Editing a minibinder against a deazaflavin-dependent oxidoreductase

The starting design is a 63-residue minibinder whose two helices lie against a largely helical patch on a nitroreductase family deazaflavin-dependent oxidoreductase from a Chloroflexota bacterium. All structures and binding outcomes here are computational predictions, and none has been measured.

Target: MVYKKPGMLTKKMNSFLGWLAARGIGPKRLVRLEHKGRTSGDVHTTAVNWTEHNGQRYLVSPRGETQWVRNVRADGGRAVLRRGGNAESVRLEDIPEERRAAIIKQYVGDYKIVKGEFGLEPDDSIEQYQGIAANHPTFQIHAQ

Starting design: MENKELLEEFRFRMAMFEEGLEEFARRADKNPKERREYEEALDIFLDMRDEMDEFKKEVEKDQ

From the binder's first helix, Phe10, Met14 and Phe17 gather around target Met13, while Phe24 rests on target Trp19 and Ile25. From its second helix, Ala41, Ile44 and Met48 cover target Phe16. Salt bridges flank this greasy center, joining binder Glu37 to target Arg23 and binder Asp47 and Glu51 to target Lys12.

1. What happens with M14T/F55Y, one edit in each binder helix? Predicted binding is much weaker. Binder Met14 lay against target Met13, and binder Phe55 against target Tyr3 and Pro6. Both replacements are more polar and may suit these surfaces less well, but the variant has no reliable pose to show what changes.

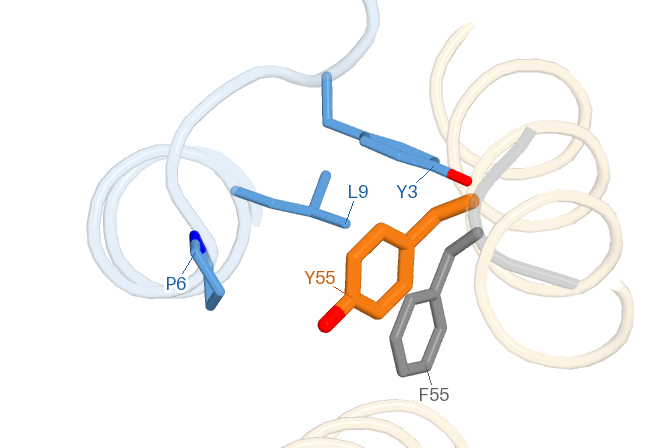
Close-up of F55Y near target Tyr3, Pro6 and Leu9, with the old side chain gray, the new one orange and target residues blue. These views use one predicted model apiece and draw its polar contacts as dashes; a bond that most other predictions lack is treated as absent in the text.

2. How does the starting design respond to F17M/M48G? It is predicted to bind far more weakly. Binder Phe17 covered target Met13, Phe16 and Leu17, and binder Met48 spanned target Leu9, Lys12, Met13 and Phe16. Glycine removes that second side chain and tends to destabilize helices, a plausible cause, though the new pose is too uncertain to check.

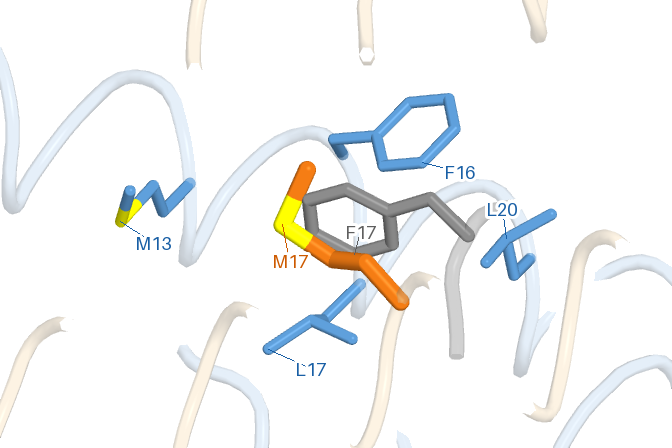
F17M beside target Met13, Phe16, Leu17 and Leu20.

3. What comes of L6V/E9D, early in the first helix? Predicted binding falls sharply. Binder Leu6 touched target Pro6, and binder Glu9 sat near the like charge of target Glu117. Aspartate keeps that charge, and both replacements are shorter and less suited to a helix. With no dependable pose, these remain only possible reasons.

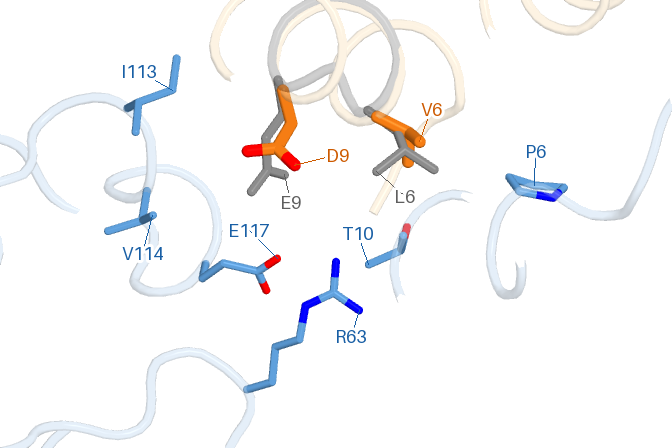
L6V/E9D laid onto the earlier design's pose, near target Pro6, Thr10 and Glu117.

4. What does F12A/F17M do in the first helix? Predicted binding is stronger, and this becomes the best design so far. Binder Ala12 still touches target Ile113, and binder Met17 keeps the ring's partners, target Met13, Phe16 and Leu17. Shedding bulk may let the helix settle, since binder Leu21 now reaches target Phe16 and binder Arg13 hydrogen-bonds to target Asn14. Methionine's acceptability here casts suspicion on M48G in round 2.

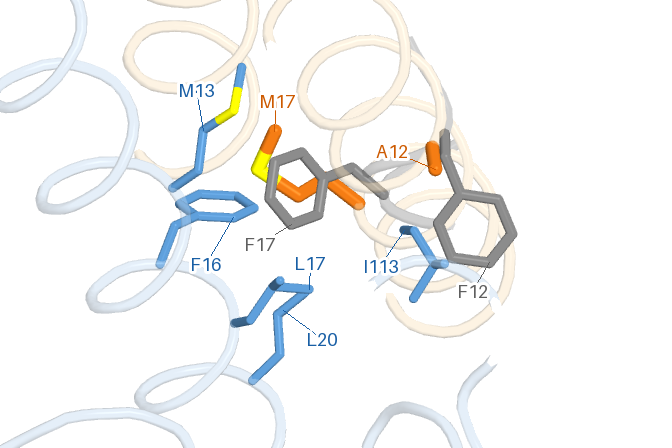
F12A/F17M with target Met13, Phe16, Leu17 and Ile113.

5. And if E9L/F10Y is added? The pair strengthens predicted binding and is carried forward. Binder Leu9 packs against target Glu117, replacing a likely repulsion. Binder Tyr10 keeps the phenylalanine's contacts with target Pro6, Leu9, Thr10 and Met13, and adds a hydrogen bond to the Pro6 backbone. Either edit could account for the gain.

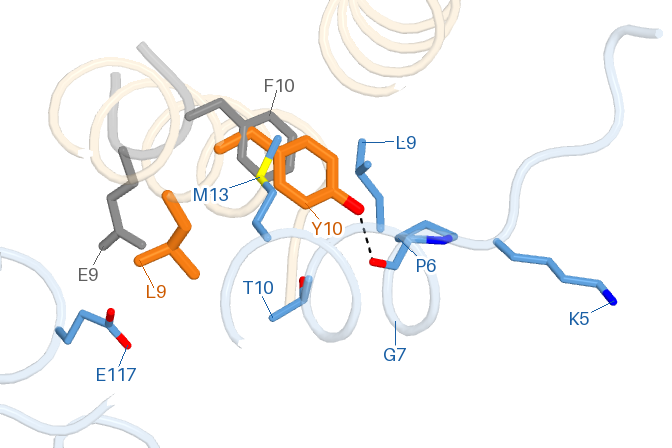
E9L/F10Y among target Pro6, Leu9, Thr10, Met13 and Glu117.

6. Where does R13A/M17L lead? To much weaker predicted binding than the best design so far. Binder Ala13 still touches target Met13 but cannot form arginine's hydrogen bond to target Asn14. Binder Leu17 keeps methionine's partners, yet binder Leu21 leaves target Phe16 and binder Met48 leaves target Leu9. The branched leucine may shift the packing around it.

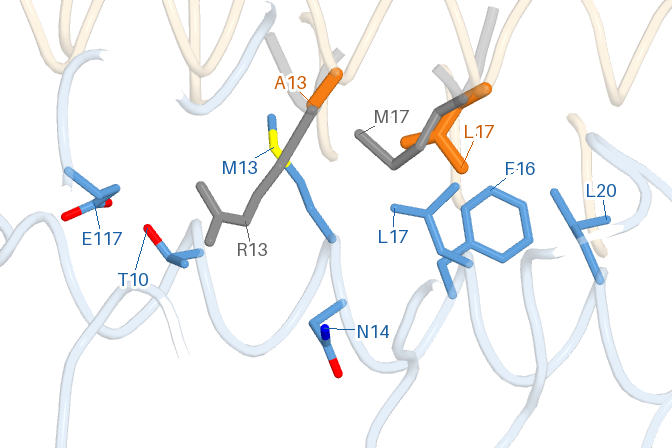
R13A/M17L near target Met13, Asn14, Phe16 and Leu17.

7. How does M17F/F55E fare? Predicted binding weakens. The restored ring at binder position 17 keeps methionine's contacts and also reaches target Leu20, but binder Tyr10 stops packing on target Pro6. Binder Phe55 only grazed Pro6, and Glu55 merely brushes target Lys4, Lys5 and Leu9. Reaching more of the target does not guarantee a better fit.

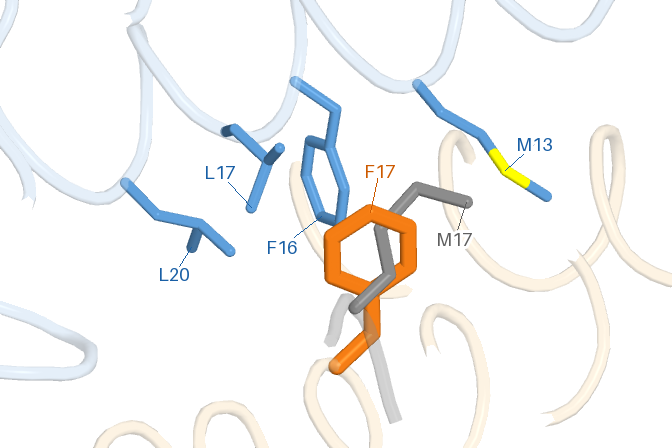
M17F against target Met13, Phe16, Leu17 and Leu20.

8. What follows from M17T/M48F, at the center of the interface? The variant is expected to bind much more weakly. Binder Thr17 retains only target Phe16, giving up Met13 and Leu17, while binder Phe48 has the same partners as the methionine it replaces. The short, polar threonine probably covers too little, though the rigid ring may also contribute.

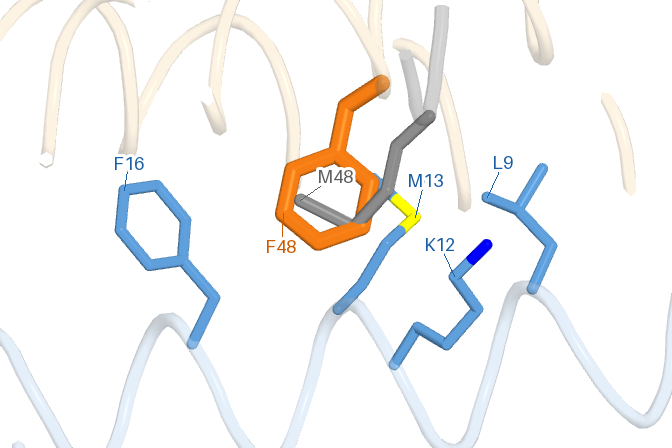
M48F facing target Leu9, Lys12, Met13 and Phe16.

9. What does M16I do on its own? It gives stronger predicted binding and joins the best design so far. Binder Met16 touched target Leu17 and Leu30, whereas Ile16 touches Leu17 and Pro27. Elsewhere, binder Tyr10 gains a hydrogen bond to target Thr10, binder Leu9 moves from target Glu117 to Ile113, and binder Arg13 lets go of target Asn14. A compact hydrophobic side chain seems to seat the helix better.

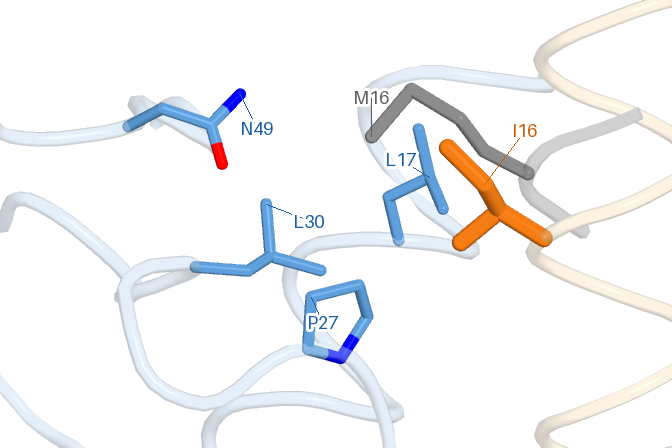
M16I near target Leu17, Pro27 and Leu30.

10. How do things change with L6H/M17Q? Predicted binding is weaker. Binder His6 hardly reaches target Pro6, where leucine packed. Binder Gln17 keeps methionine's partners and hydrogen-bonds to the backbone of target Met13, but that may not repay the cost of placing an amide among hydrophobic residues.

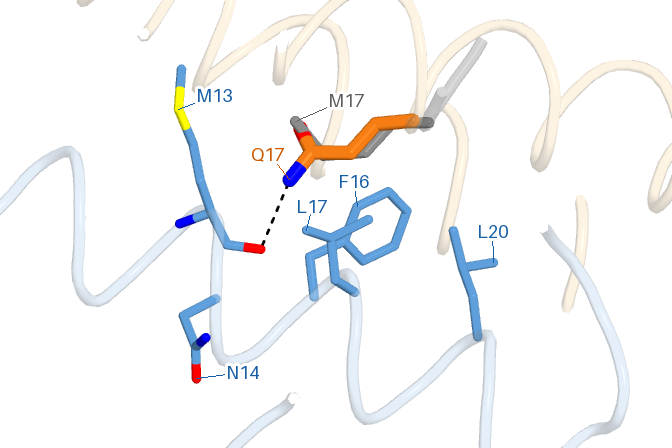
M17Q beside target Met13, Phe16 and Leu17.

11. What is the effect of E5D/R27Q, at opposite ends of the first helix? Predicted binding is about the same, so neither edit is kept. Binder Glu5 only skimmed target Gly116, and Asp5 has no lasting contact. Binder Gln27 loses arginine's hydrogen bond to the backbone of target Arg23 and most of its contact with Ile25, suggesting that these edge interactions add little.

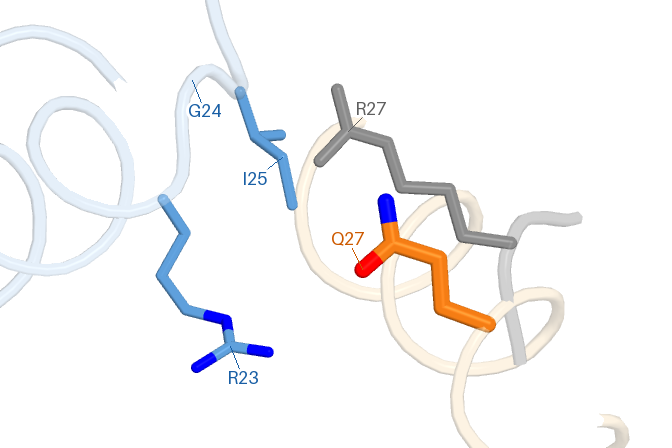
R27Q next to target Arg23, Gly24 and Ile25.

12. Does D53L, in the second helix, make a difference? The prediction hardly moves, and the edit is dropped. Neither aspartate nor leucine at this binder position stays in touch with the target, so the added hydrophobic surface has no target partner.

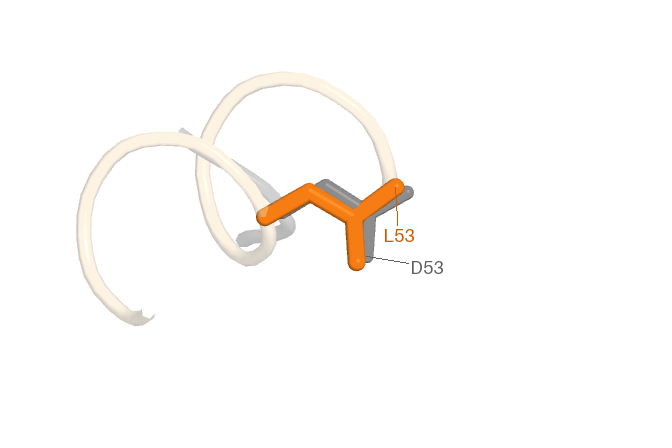
D53L, with no target residue close enough to draw.

13. What about I44A/F55M in the same helix? Predicted binding holds roughly level, and the best design so far stays. Binder Ile44 touched target Phe16 and binder Phe55 touched target Pro6, and neither replacement keeps a steady contact. Binder Phe45 now meets Phe16, which may compensate.

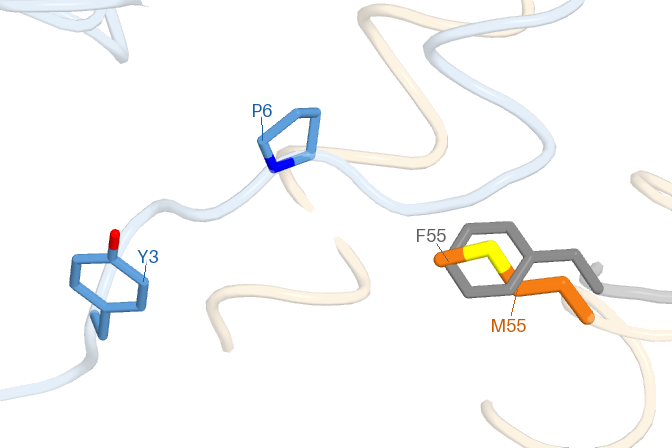
F55M near target Tyr3 and Pro6.

14. How does E23D/F55L turn out? Much weaker binding is predicted. Binder Glu23 packed against target Ile25 and hydrogen-bonded to the Gly26 backbone, while the shorter Asp23 scarcely reaches either. Binder Leu55 trades target Pro6 for Tyr3. Since losing Pro6 was tolerated in round 13, the shortening at position 23 is a reasonable suspect.

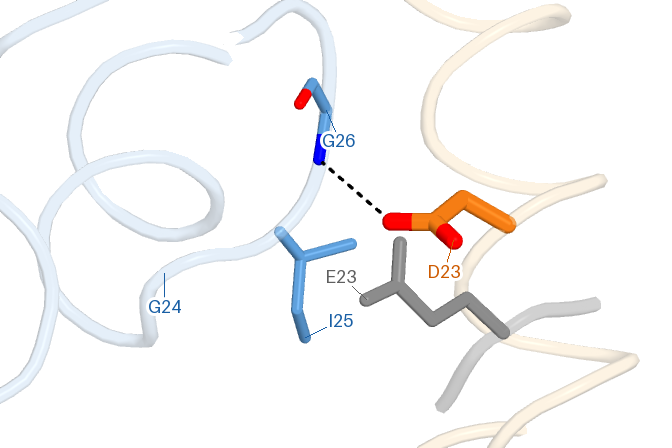
E23D alongside target Gly24, Ile25 and Gly26.

15. What happens under Y10Q/F55V? Predicted binding declines. Binder Gln10 preserves tyrosine's hydrogen bonds to target Pro6 and Thr10 and still touches Met13, but no longer packs on Leu9 or Thr10. Binder Val55 stays on target Pro6. The ring at position 10 therefore seems to offer something that hydrogen bonds alone do not.

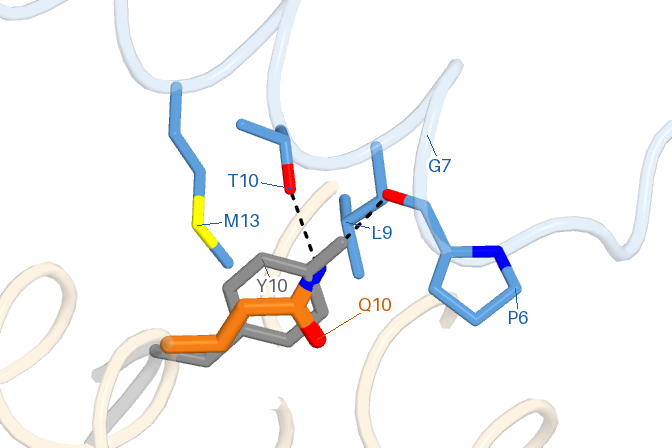
Y10Q among target Pro6, Leu9, Thr10 and Met13.

16. What does K61A do in the binder's tail? It leaves predicted binding essentially unchanged and is not kept. This loop position has no persistent contact with the target as either lysine or alanine.

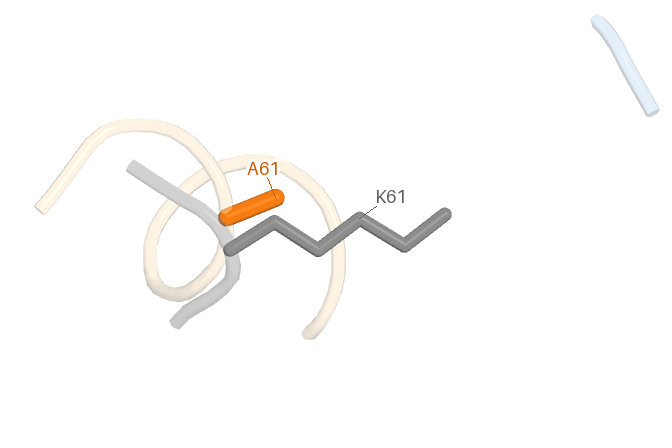
K61A, with no target residue near enough to show.

17. How is M1F/L9R received? Predicted binding comes out weaker. Binder Arg9 forms a salt bridge with target Glu117 but gives up leucine's packing on Ile113, and binder Phe1 loses methionine's contact with Glu117. An exposed salt bridge competes with water and may not make up for those losses.

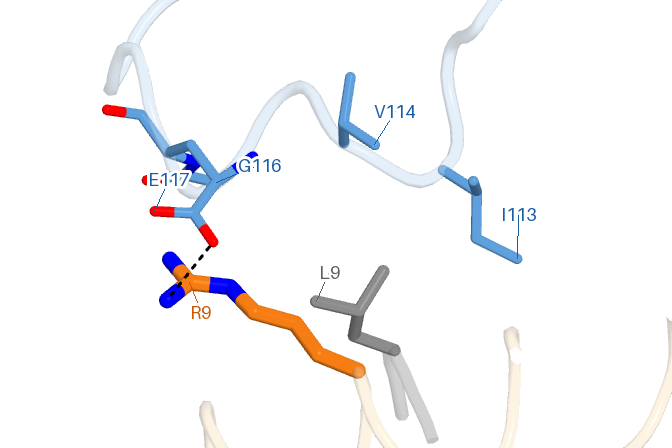
L9R near target Ile113, Val114, Gly116 and Glu117.

18. What results from R13N/E23K, along the first helix? Predicted binding is stronger, making this the best design so far. Binder Asn13 keeps target Leu17 but releases Met13. Binder Lys23 is long enough to stay on target Ile25, though the hydrogen bond to Gly26 goes. Binder Phe45 gains target Phe16, while binder Ala12 leaves target Ile113. These contacts do not clearly explain the improvement.

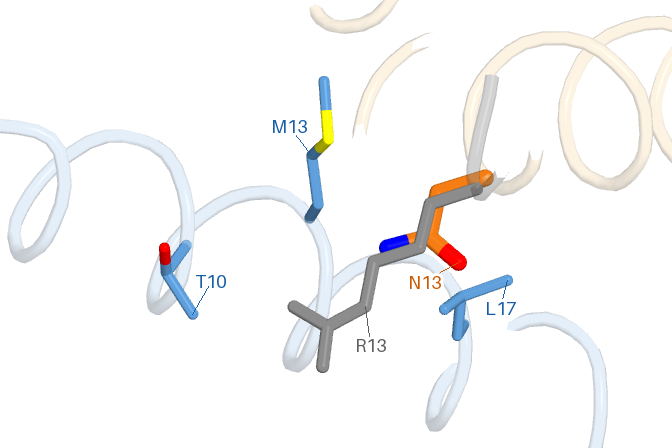
R13N close to target Thr10, Met13 and Leu17.

19. Does E22K/K30G change anything? Binding is predicted to be much as before, so the pair is set aside. Binder position 22 in the first helix and position 30 in the following loop have no steady target contact before or after.

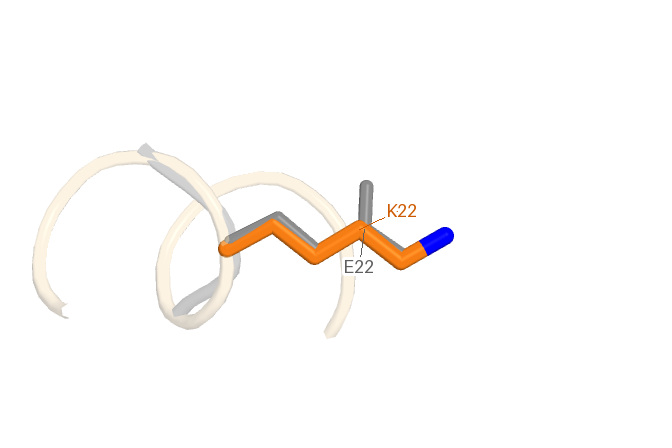
E22K, with no target residue within drawing range.

The best design overall comes from round 18 and carries E9L/F10Y/F12A/R13N/M16I/M17M's neighbor-free set of changes; written in full against the start, these are E9L/F10Y/F12A/R13N/M16I/F17M/E23K. Its interface is confidently modelled, and its predicted binding is much stronger than that of the starting design.

Final design: MENKELLELYRANMAIMEEGLEKFARRADKNPKERREYEEALDIFLDMRDEMDEFKKEVEKDQ

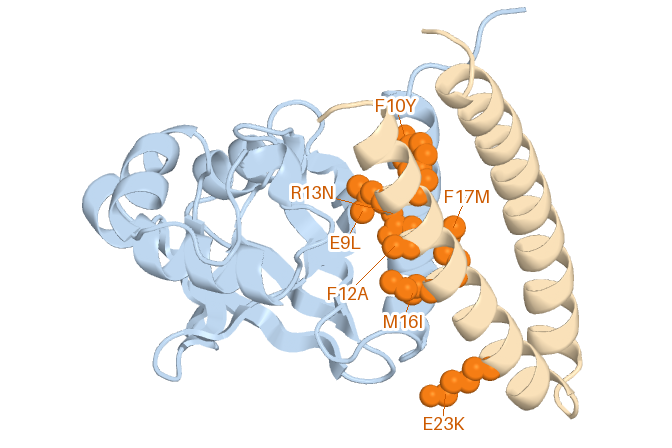
The whole final complex, with the target pale blue, the binder pale orange and side chains that differ from the start as orange spheres.

For this target, the predictions favor hydrophobic cover over its Leu9, Met13, Phe16 and Leu17. Flexible methionines at binder positions 17 and 48 supply the center, supported by Met14, Leu21 and Phe45. Binder position 10 suits tyrosine, which both packs and hydrogen-bonds, and position 16 suits a compact isoleucine against target Leu17 and Pro27. Only M16I gave a gain by itself, so the other preferences are inferred from paired edits.

Toward the edges, the favored design has leucines at binder positions 6 and 9 against target Pro6 and Ile113, small residues at 12 and 13, and Phe24 and a long side chain at 23 against target Ile25. Binder Glu37 pairs with target Arg23, and binder Glu51 with target Lys4 and Lys12, though neither was varied. The predictions argue against polar residues at binder position 17, glycine at 48, aspartate at 23, and giving up packing for a hydrogen bond or salt bridge. Edits at positions away from the target offer no predicted gain.